# Designing a minibinder against a PilZ domain-containing protein

The surface this binder covers lies mainly on two helices near the N-terminus of a PilZ domain-containing protein from Myxococcota. It is largely nonpolar, with alanines set among larger hydrophobic side chains and charged residues around the rim.

Target sequence: MSALDLVYQYRKLLGKCESGLGLDVDDIIALTALEAVFAGDDRDGRQHRRERVEMACLLRGPGHGDGINDRVRISELGPGGLVCRQAPFADDGTVLEVVIDDPEMSLSYRFKARVAWLREDVGDDFALGLTFVGAPLLIHHGPVDHVEDAVDRIAIAA

Starting sequence of the 93-residue minibinder: NDEEEAINLFEQLFDAFEKILKVMFTSDDDDEEDEEELRKLVEEFAKLFKEFKKITDGNEEYEFFGQSILNTAISFLRMFGYDELEKFLKELQ

The binder meets the target with its first and third helices. Each design makes one substitution in the parent sequence, meaning the best sequence so far, and is compared with it. All structures and effects described here come from computation, not experiment.

## 1. What does a larger ring do at binder position 14?

With F14->W, predicted binding is much weaker. The phenylalanine, on the first helix, rests against the target's T32 and A33. Tryptophan keeps these contacts and reaches I29, but binder L21 loses touch with target L34. The double ring may be too bulky to let the helices sit closely, and F14 stays.

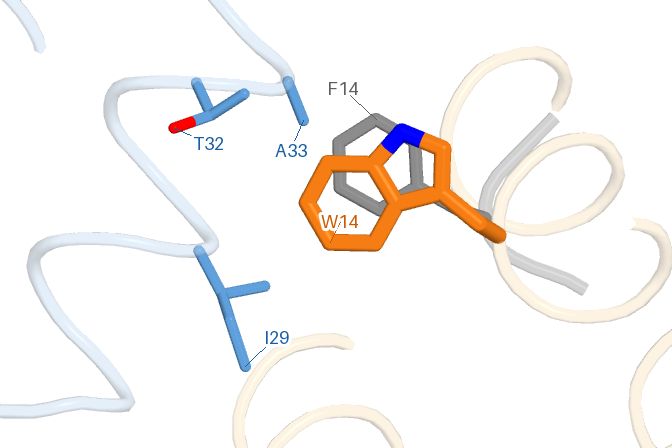
F14->W beside target I29, T32 and A33, with the old side chain in gray, the new one in orange and target residues in blue. Only one of the repeated predictions is pictured each time, with dashes for its possible hydrogen bonds; the text follows the consensus of the predictions, so the two can differ.

## 2. Does the length of the acid at position 18 matter?

E18->D ranks far worse. The glutamate, one turn further along the helix, leans on target A36, whereas the aspartate cannot be placed reliably. Since the charge is unchanged, the loss may reflect the shorter reach or aspartate's poorer fit in helices. The parent sequence keeps E18.

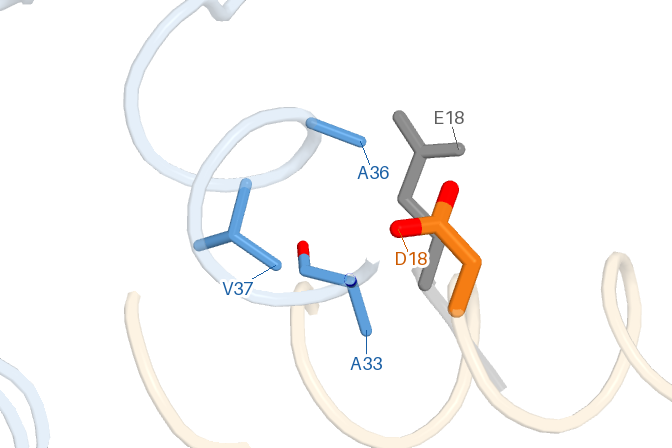
E18->D near target A33, A36 and V37.

## 3. How does a hydroxyl affect the ring at position 76?

F76->Y is predicted to be harmless, with no clear gain. On the binder's third helix, either ring lies against target L6, Q9 and A30. The hydroxyl seems to find room but no partner, so F76 remains.

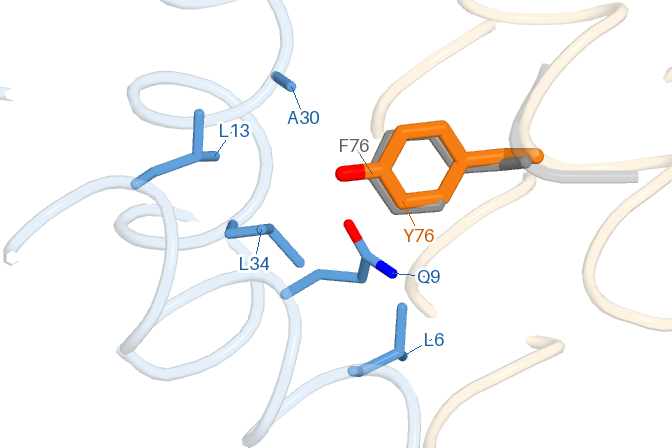
F76->Y among target L6, Q9, L13, A30 and L34.

## 4. What happens with a branched side chain at position 24?

Predicted affinity falls sharply with M24->I. Methionine extends from the first helix to target L6, while isoleucine only grazes L6 and S2. The contact probably needs a long, flexible side chain, and M24 is retained.

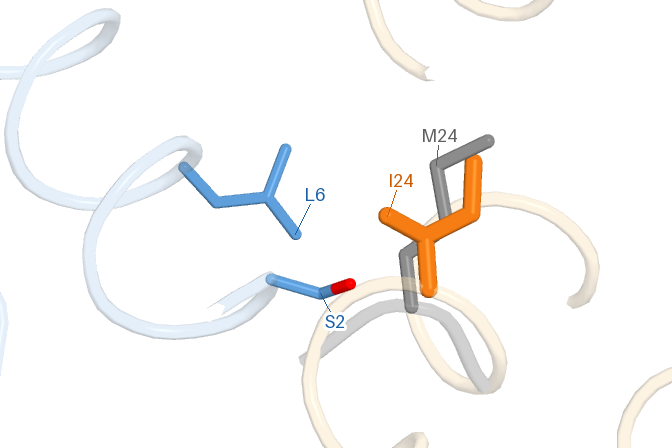
M24->I next to target S2 and L6.

## 5. What does tryptophan do at position 25?

F25->W is predicted to be helpful. At the end of the first helix, phenylalanine sits among target A3, L6, V37, F38, R49 and E51. Tryptophan gives up R49, keeps the rest and adds V7, G78 and P79. It appears to fill this largely hydrophobic pocket more completely, and W25 enters the parent sequence.

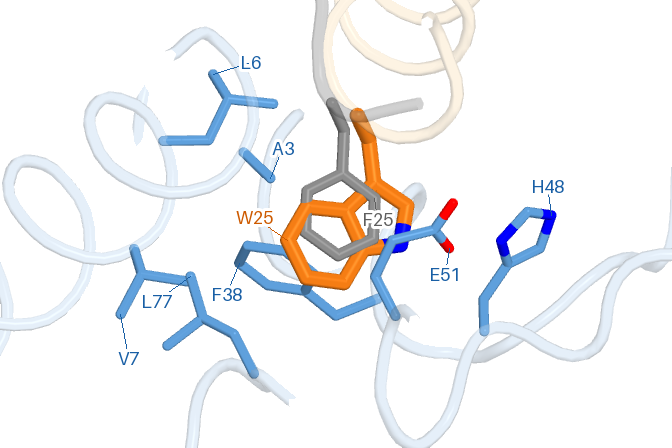
F25->W with target A3, L6, V7, F38, H48, E51 and L77.

## 6. How does a positive charge fare at position 68?

S68->R ranks about level with the parent sequence. The serine, on the third helix, hydrogen-bonds to target D26. Arginine forms a salt bridge there and touches V25, while binder E18 picks up target A33. An exposed ion pair must compete with water, which may limit its value. S68 stays in this comparison.

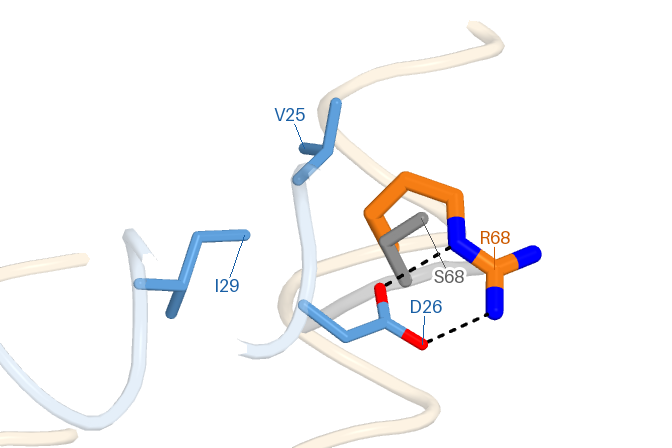
S68->R near target V25, D26 and I29.

## 7. What does histidine do at position 25?

W25->H ranks lower. Histidine still meets target A3, L6, V37, F38 and E51, but loses V7, G78 and P79. A small, polar ring is probably a poor substitute in this pocket, so W25 is kept.

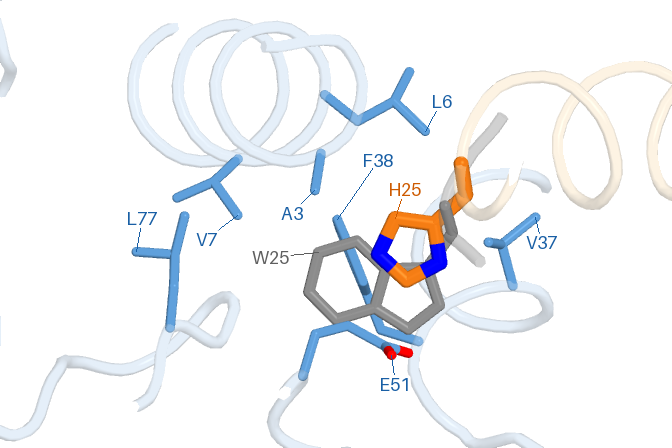
W25->H with target A3, L6, V7, V37, F38, E51 and L77.

## 8. What follows from removing the side chain at position 80?

With F80->G, predicted binding is stronger. The phenylalanine, late in the third helix, touches target S2, D5 and L6. Glycine only brushes D5, while binder M24 gains a contact with S2. The large nonpolar ring may have been crowding this partly polar edge, although the contacts do not prove it. G80 joins W25 in the parent sequence.

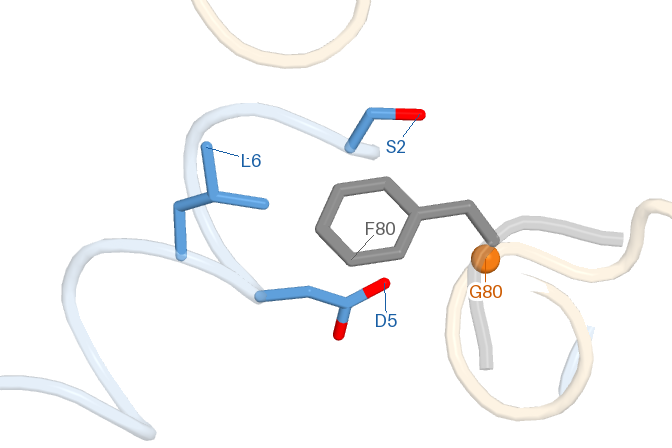
F80->G beside target S2, D5 and L6.

## 9. How does tyrosine behave at position 14?

F14->Y leaves predicted affinity about where it was. In this parent sequence, phenylalanine covers target I29, T32 and A33. Tyrosine keeps only A33 and hydrogen-bonds to its backbone, and binder M79 loses target Q9. The new bond may offset the lost packing, and F14 stays.

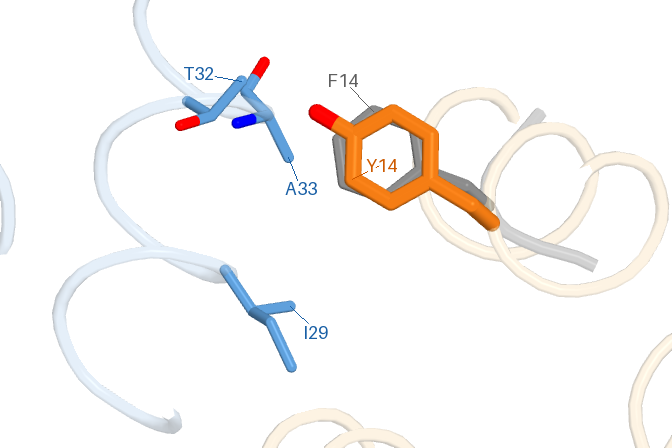
F14->Y beside target I29, T32 and A33.

## 10. And how does tyrosine behave at position 25?

W25->Y ranks much the same. Tyrosine loses target V7, G78 and P79, and binder M24 slips away from target S2. Tryptophan's hydrogen bond to E51 gives way to one with the backbone of R49. Tyrosine touches the same residues as histidine did, so its larger ring and this bond may explain why it holds up. W25 remains.

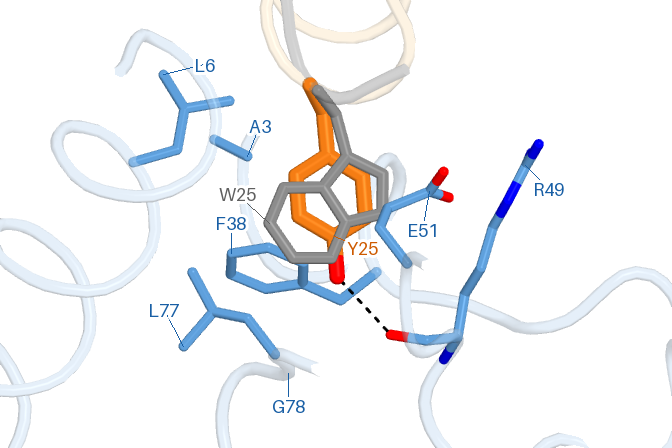
W25->Y with target A3, L6, F38, R49, E51, L77 and G78.

## 11. Does the branching pattern matter at position 21?

L21->I is predicted to be harmless. Leucine, on the first helix, lies against target A33 and L34, while isoleucine meets L6 and V37 instead. Binder W25 trades target G78 for H48, and the backbones of binder W25 and S27 hydrogen-bond to target R50. The rearrangement brings no net gain, and L21 is kept.

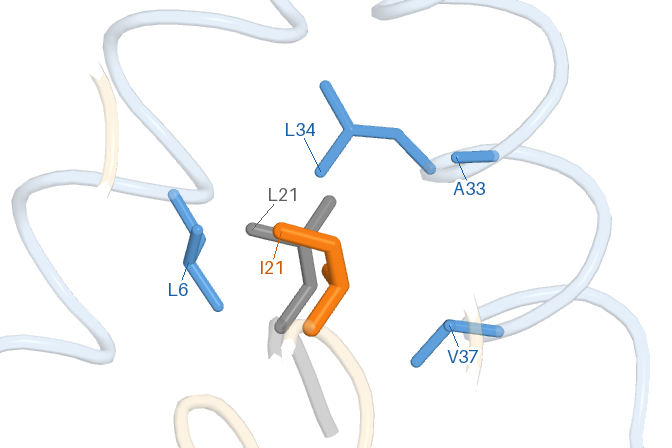
L21->I among target L6, A33, L34 and V37.

## 12. What does an aromatic ring do at position 21?

L21->F ranks far lower. The ring touches target A33 and L34 just as leucine does, but its neighbors move: binder F14 loses target A33, and binder E18 shifts from A36 to A33. The extra bulk probably pushes the first helix out of position. The parent sequence keeps L21.

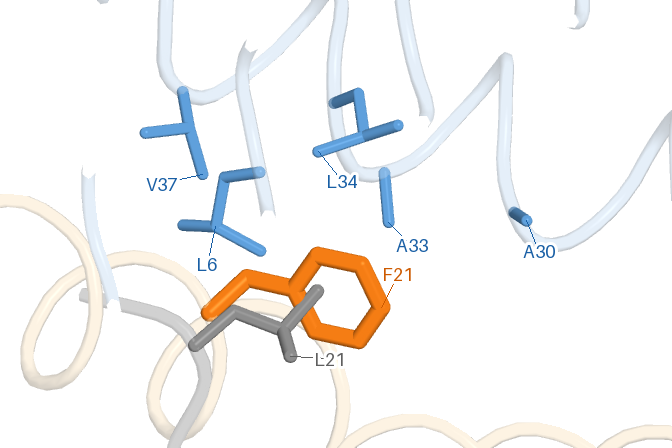
L21->F among target L6, A30, A33, L34 and V37.

## 13. How does an acid fare at position 80?

Predicted binding hardly changes with G80->E. Where glycine only skims target D5, glutamate touches S2 and D5 and hydrogen-bonds to S2. However, it puts a negative charge near D5, binder M24 loses S2, and binder F76 loses Q9 and L34. These effects may cancel, and G80 stays.

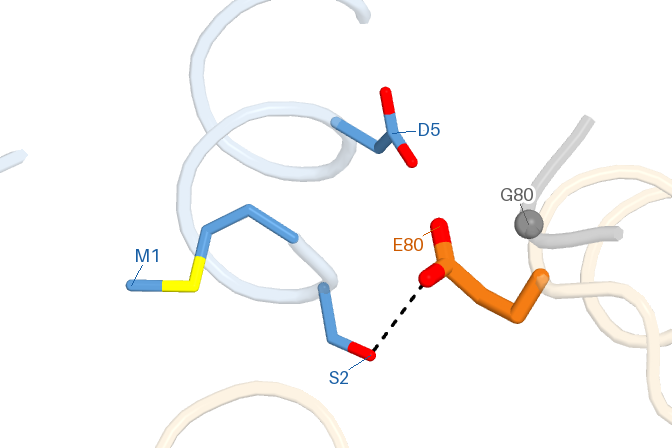
G80->E near target M1, S2 and D5.

## 14. What does arginine do at position 68 with G80 present?

This time S68->R ranks higher. Arginine again replaces serine's hydrogen bond to target D26 with a salt bridge and leans on V25. Further away, binder W25 gains contacts with target H48 and R49, including a hydrogen bond to H48.

The local chemistry matches design 6, so the salt bridge alone does not explain the gain. The two parent sequences differ only at position 80, which suggests either a dependence on context or variation between predictions. R68 is carried forward.

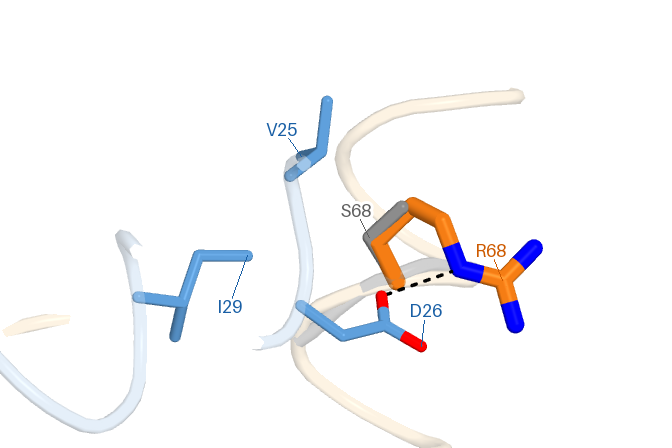
S68->R beside target V25, D26 and I29.

## 15. What does a shorter side chain do at position 69?

I69->V ranks about the same. Both side chains reach from the third helix to target I29, so isoleucine's extra carbon seems to add little. I69 is retained.

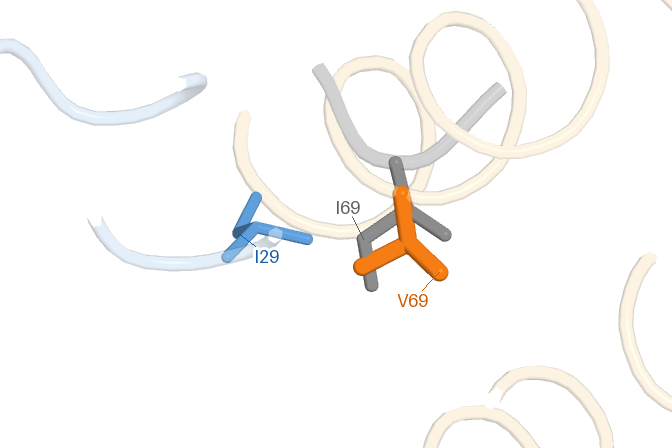
I69->V next to target I29.

## What does this target want from a binder?

The best sequence overall is design 14, which combines F25->W, F80->G and S68->R. It ranks far better than the start, and its interface is predicted with confidence.

Final sequence: NDEEEAINLFEQLFDAFEKILKVMWTSDDDDEEDEEELRKLVEEFAKLFKEFKKITDGNEEYEFFGQRILNTAISFLRMGGYDELEKFLKELQ

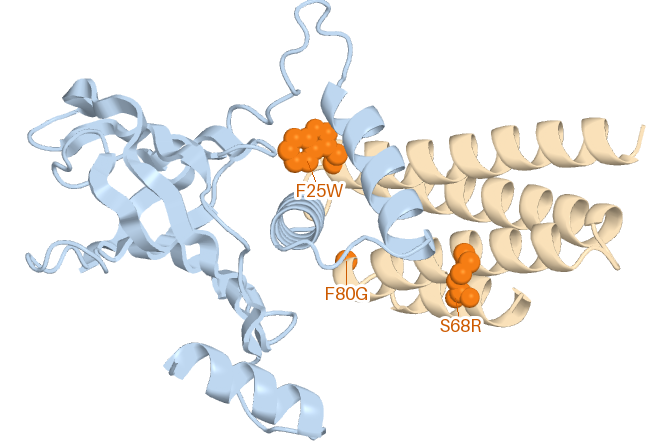
The final complex, with the target in pale blue, the binder in pale orange and the side chains that differ from the start as orange spheres.

The predictions favor a large aromatic anchor at binder position 25, in the pocket formed by target A3, V7, V37, F38 and nearby loop and strand residues. Tryptophan improves on phenylalanine, tyrosine roughly matches tryptophan, and histidine falls short.

Along the rest of the first helix, they favor a close fit: phenylalanine or tyrosine at 14 over target A33, leucine or isoleucine at 21, glutamate at 18 against A36, and methionine at 24 against L6. Avoid extra bulk from tryptophan at 14 or phenylalanine at 21, and avoid the shorter reach of aspartate at 18 or isoleucine at 24.

The third helix appears more tolerant, accepting isoleucine or valine at 69 and phenylalanine or tyrosine at 76. Binder F17, F64, F65 and T72 also cover the target's V25, I29, A30 and A33 region, but their preferences are untested. At the polar rim, the predictions favor glycine or glutamate over phenylalanine at 80. They also lean toward arginine at 68, opposite target D26, although that benefit appears in only one of its two comparisons.